Q: The target is a nonstructural protein from Microviridae sp., with this sequence: MLMQVFSILDVKTGAFGSPFFAFNVSVAQRNVAAAVRDGESMLSKFPGDFQLFQIGSFDDGSGLLEPMVPPLAVCNVASLREVVHAS

The starting minibinder is: SNFSPEVQEQIELFADLVRNVKVKELLKKFGGDPEAFVKAYAKRAFKDLSEEEKEEAIEVLLEILEEALQ

Predicted complex (target, then binder):
Amino acid sequence: MLMQVFSILDVKTGAFGSPFFAFNVSVAQRNVAAAVRDGESMLSKFPGDFQLFQIGSFDDGSGLLEPMVPPLAVCNVASLREVVHAS
Amino acid sequence: SNFSPEVQEQIELFADLVRNVKVKELLKKFGGDPEAFVKAYAKRAFKDLSEEEKEEAIEVLLEILEEALQ
């Protein structure tokens, strides 16, 4: 099975975060959107400072890890923000 | 601008990439060649554009990258 590899760039530090896997871009976006909603983190407070990138793929059938060079921007994390009306 | 909102967003995301990371390390994968870097990026990011629109976008990305390398 071919998994996609993603990371979130913090534009204020110029650093990519720990890589994570998702089956595709849509799943990665959904997972990040959920993380934005449920946190007190900088990702939740300042989502405009963070950008989702696709950085590679991993095939669990062969063990091959392939980098995406250059990394491909998916979206600014702020675009994945949802307002939670929990009142 | 003649670019769609989606293309304009990708241009802004590219600018954030090259301005905020160690872009010279990424360039080493392309022999230090800014045009090769941008063409590789655009091939994926703009695969649905016509060749004319893609060339216009590449020119914009190249200006952004070259400015960031100064």

A: All structures and outcomes here are computed predictions, not binding measurements.

Q: The first candidate changes the binder's F to W at position 37, in helix 3. What happens?

A: It ranks far worse. F37 rests against target P70, and with tryptophan the calculation cannot place the binder reliably. The larger ring may not fit. The starting design remains the reference, the best design so far, on which each candidate is built.

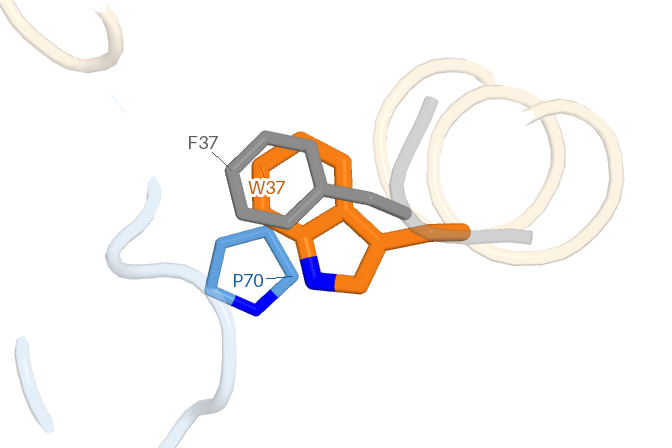
F to W at position 37 beside target P70, with the old side chain gray, the new one orange and the target's residues blue. These views use one predicted model apiece and draw its polar contacts as dashes; the description keeps to bonds found in a majority of the models.

Q: What about F to Y at position 37?

A: Predicted affinity decreases, so F37 stays. Tyrosine still meets target P70, but contacts shift elsewhere: binder Y41 loses target L72, and binder V21 trades target F16 for G14. Even an added hydroxyl may disturb the fit here.

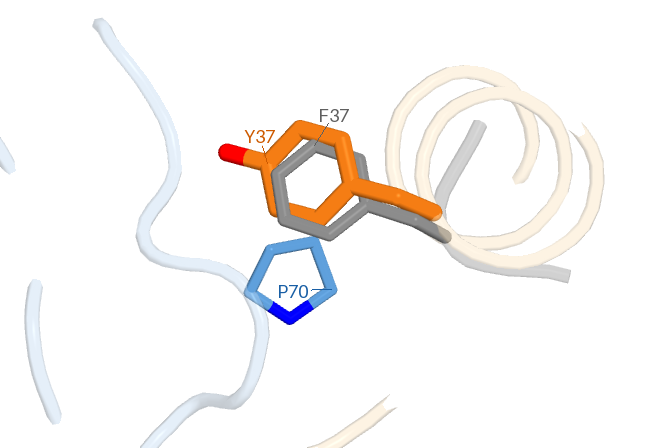
F to Y at position 37, beside target P70.

Q: And L to M at position 13, in helix 1?

A: This ranks better and becomes the reference. Both side chains touch target Q51, A73 and C75, but methionine reaches V74 in place of N76. Its flexible, unbranched chain may lie more comfortably along that strand.

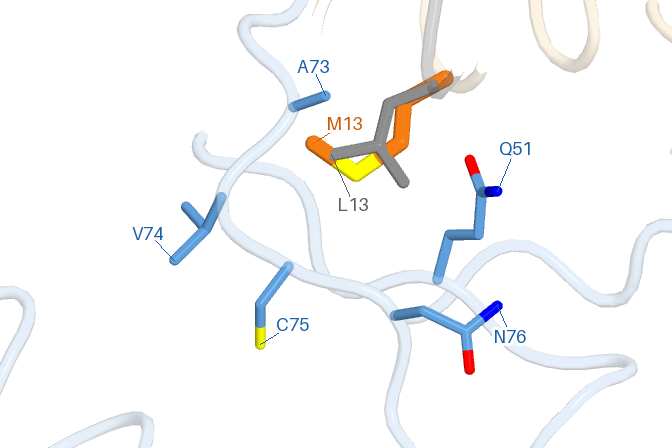
L to M at position 13, with target Q51, A73, V74, C75 and N76.

Q: How does L to Q at position 17, also in helix 1, fare?

A: The calculation strongly disfavors it, and L17 stays. Leucine sits against target F16 and F53, whereas glutamine yields no dependable complex. A polar amide probably suits these aromatic rings poorly.

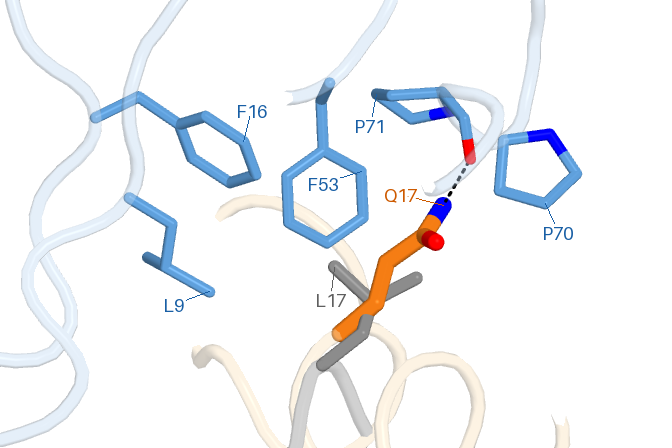
L to Q at position 17, with target L9, F16, F53, P70 and P71.

Q: What does M to Q at position 13 do?

A: Predicted affinity is much lower, so M13 is kept. Glutamine retains target A73 and C75 but loses Q51 and V74. The two side chains are similar in length, which suggests that nonpolar character matters here.

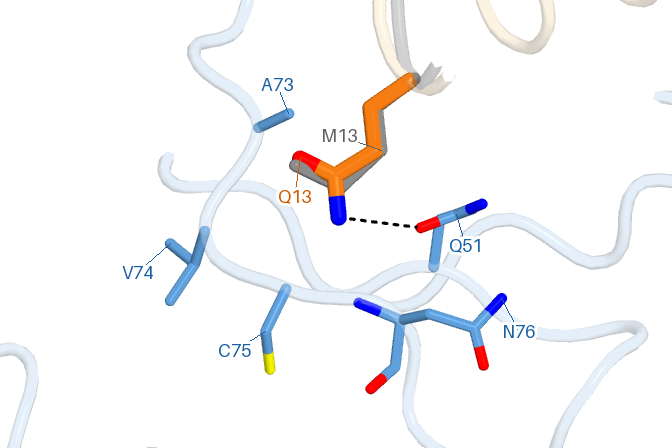
M to Q at position 13, with target Q51, A73, V74, C75 and N76.

Q: And R to Y at position 44, in helix 3?

A: That is expected to hurt badly and is dropped. Arginine lies against target M68 and L72 and hydrogen bonds to the backbone of V69. Tyrosine keeps only L72, and its rigid ring may be hard to accommodate.

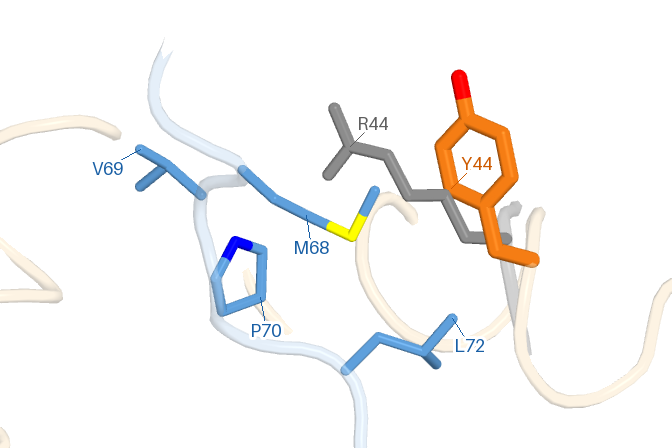
R to Y at position 44, with target M68, V69, P70 and L72.

Q: What about L to I at position 17?

A: It ranks far worse, leaving the reference unchanged. Where leucine contacts target F16 and F53, isoleucine gives no trustworthy binding arrangement. Both are hydrophobic, so branching next to the backbone may be the trouble.

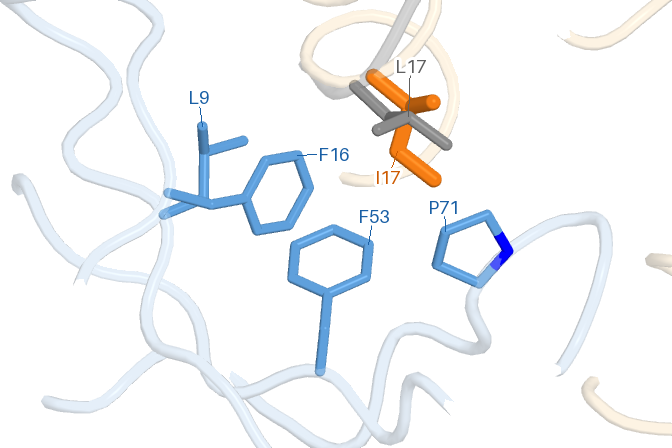
L to I at position 17, with target L9, F16, F53 and P71.

Q: And Y in place of that leucine, L to Y at position 17?

A: Predicted affinity increases, making this the reference. Tyrosine keeps target F16 and F53 and adds L9 and P71, so its ring plausibly covers more of the hydrophobic patch. The gain comes even though binder D16 loses its hydrogen bond to target Q51 and binder R44 loses target L72.

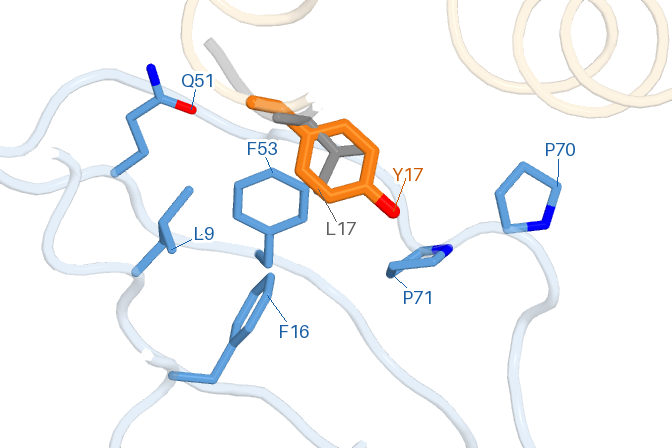
L to Y at position 17, with target L9, F16, Q51, F53, P70 and P71.

Q: What comes of K to R at position 22, in a binder loop?

A: The ranking is about the same, and K22 stays. Neither side chain contacts the target consistently, and the mutation preserves the positive charge.

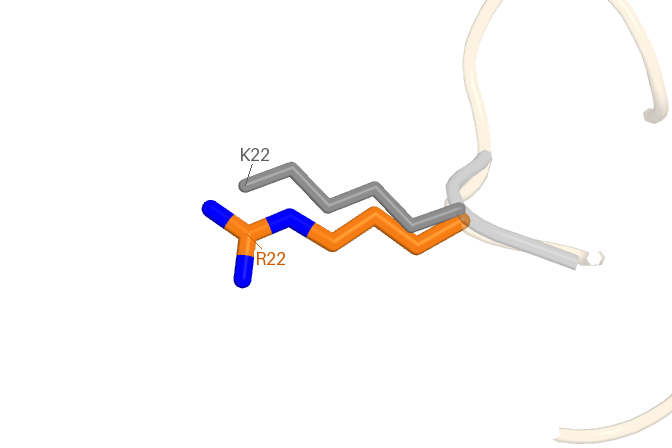
K to R at position 22, with no target residue near enough to draw.

Q: Suppose a candidate combines Y to M at position 17, L to I at position 26 in helix 2, and F to M at position 37?

A: It is favored by the calculation, and all three mutations enter the reference. M17 touches target F16, F53 and P71 but gives up L9, while I26 and M37 meet target P70 as their predecessors do. Binder D16 regains its hydrogen bond to target Q51, and binder R44 returns to target L72. Flexible methionines may let the helices settle, but no single mutation can be credited.

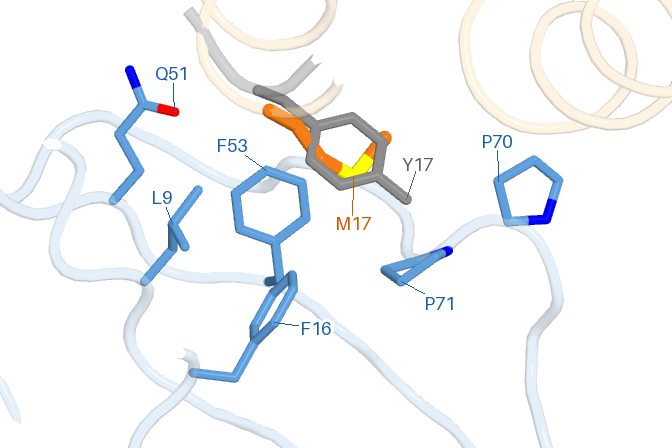
Y to M at position 17, with target L9, F16, Q51, F53, P70 and P71.

Q: How about R to Q at position 44?

A: Predicted affinity is essentially unchanged, and R44 stays. Glutamine keeps target L72 and loses M68. Neither the charge nor the M68 contact seems essential in this reference, so tyrosine's earlier penalty may reflect its shape.

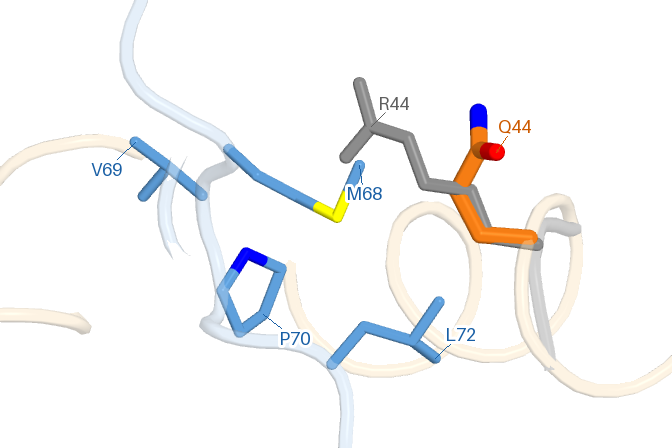
R to Q at position 44, with target M68, V69, P70 and L72.

Q: What of Q to D at position 10 in helix 1, together with A to T at position 40 and R to L at position 44 in helix 3?

A: Predicted affinity decreases sharply, and none is kept. Q10 hydrogen bonds to the backbone of target A73, while the shorter aspartate only grazes A73 and V74. T40 has no lasting contact, and L44 keeps target L72 but not M68. Binder M17 also loses target F16. The missing hydrogen bond is a plausible cause, but it is not isolated.

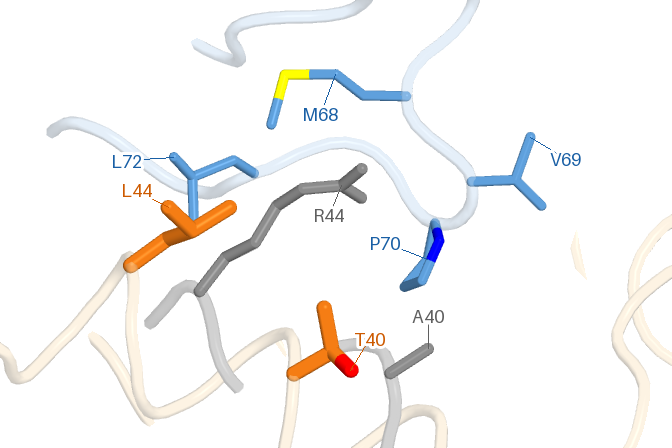
R to L at position 44 and A to T at position 40, with target M68, V69, P70 and L72.

Q: And A to E at position 40?

A: It ranks about level with the reference, which keeps A40. Alanine only brushes target V69 and P70. Glutamate makes fuller contact with P70, to no evident benefit.

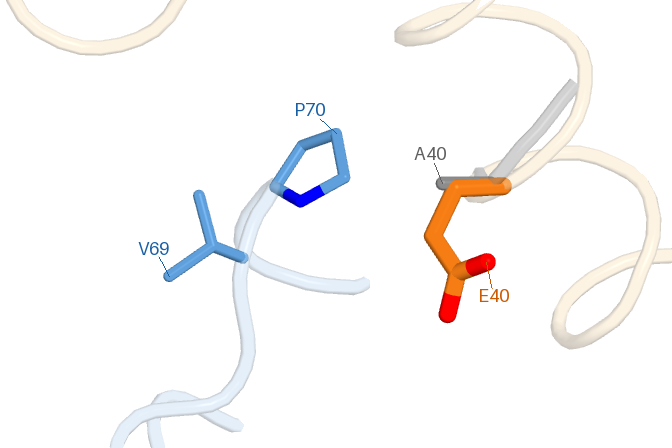
A to E at position 40, with target V69 and P70.

Q: What does V to I at position 21, in the loop, do?

A: It is expected neither to help nor to hurt, so V21 stays. Both residues lean on target L9 and F16, and the extra carbon finds no new partner.

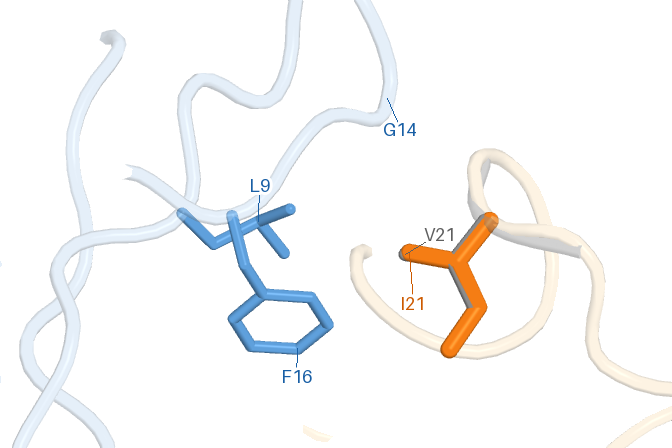
V to I at position 21, with target L9, G14 and F16.

Q: How do Q to E at position 10, N to F at position 20 and K to L at position 29 fare together, across helices 1 and 2?

A: The calculation strongly disfavors them, and the reference stands. E10 touches target A73 but loses the backbone hydrogen bond. F20 skims target V11 and G14 as asparagine does, and L29 keeps lysine's contact with target V69. Glutamate lacks glutamine's amide donor, which could explain the drop, though the other mutations may contribute.

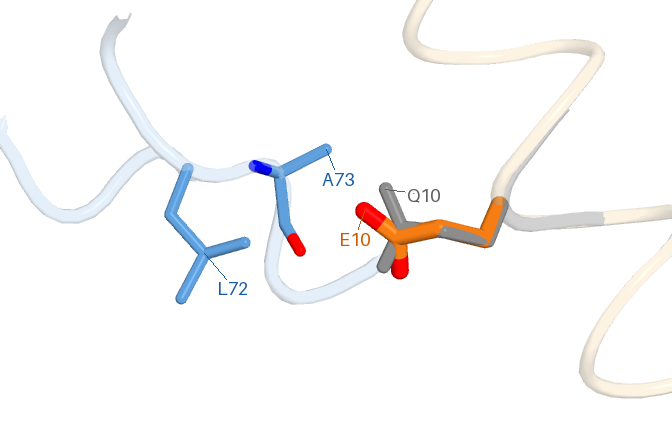
Q to E at position 10, with target L72 and A73.

Q: And M to Q at position 13, with Y to S at position 41 and R to S at position 44?

A: This candidate ranks far worse and is set aside. Its placement is too uncertain to assign contacts. In the reference, Y41 in helix 3 lies against target P70 and L72 and hydrogen bonds to the A73 backbone, while R44 covers target M68 and L72. Small serines probably cannot replace that surface, but Q13 is already disfavored alone in an earlier reference, so the blame cannot be divided.

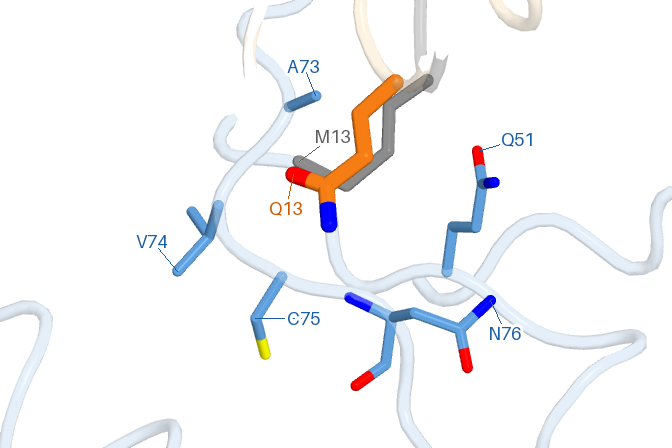
M to Q at position 13, laid onto the earlier design's pose, with target Q51, A73, V74, C75 and N76.

Q: Which design ranks best overall?

A: The one carrying M13, M17, I26 and M37, which ranks far better than the start and has a confidently predicted interface: SNFSPEVQEQIEMFADMVRNVKVKEILKKFGGDPEAMVKAYAKRAFKDLSEEEKEEAIEVLLEILEEALQ

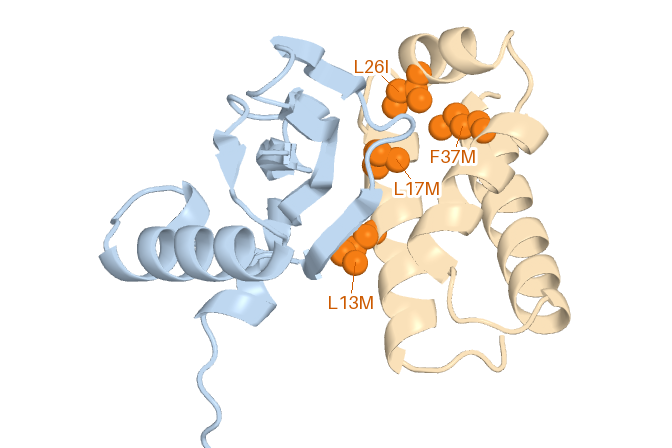
The whole final complex, with the target pale blue, the binder pale orange and side chains that differ from the start as orange spheres.

Q: What does this target want from a binder?

A: The predictions favor well-fitted hydrophobic side chains against its strands and the loop from M68 to P71. At binder position 13, facing target Q51 and A73 to C75, methionine is preferred to leucine, and glutamine is strongly disfavored. Position 17, facing target F16 and F53, takes leucine, does better with tyrosine and carries methionine in the best combination, but tolerates neither glutamine nor isoleucine. Valine or isoleucine at position 21 covers target L9 and F16.

Binder I26, F30, M37 and Y41 gather around target P70, where position 37 accepts phenylalanine or, in combination, methionine, while tyrosine and tryptophan are disfavored. Position 44 suits flexible arginine or glutamine rather than tyrosine. The predictions also appear to favor keeping the hydrogen bonds from binder Q10 and Y41 to the target's A73 backbone, and avoiding acidic residues at position 10, although that evidence comes only from combined mutations.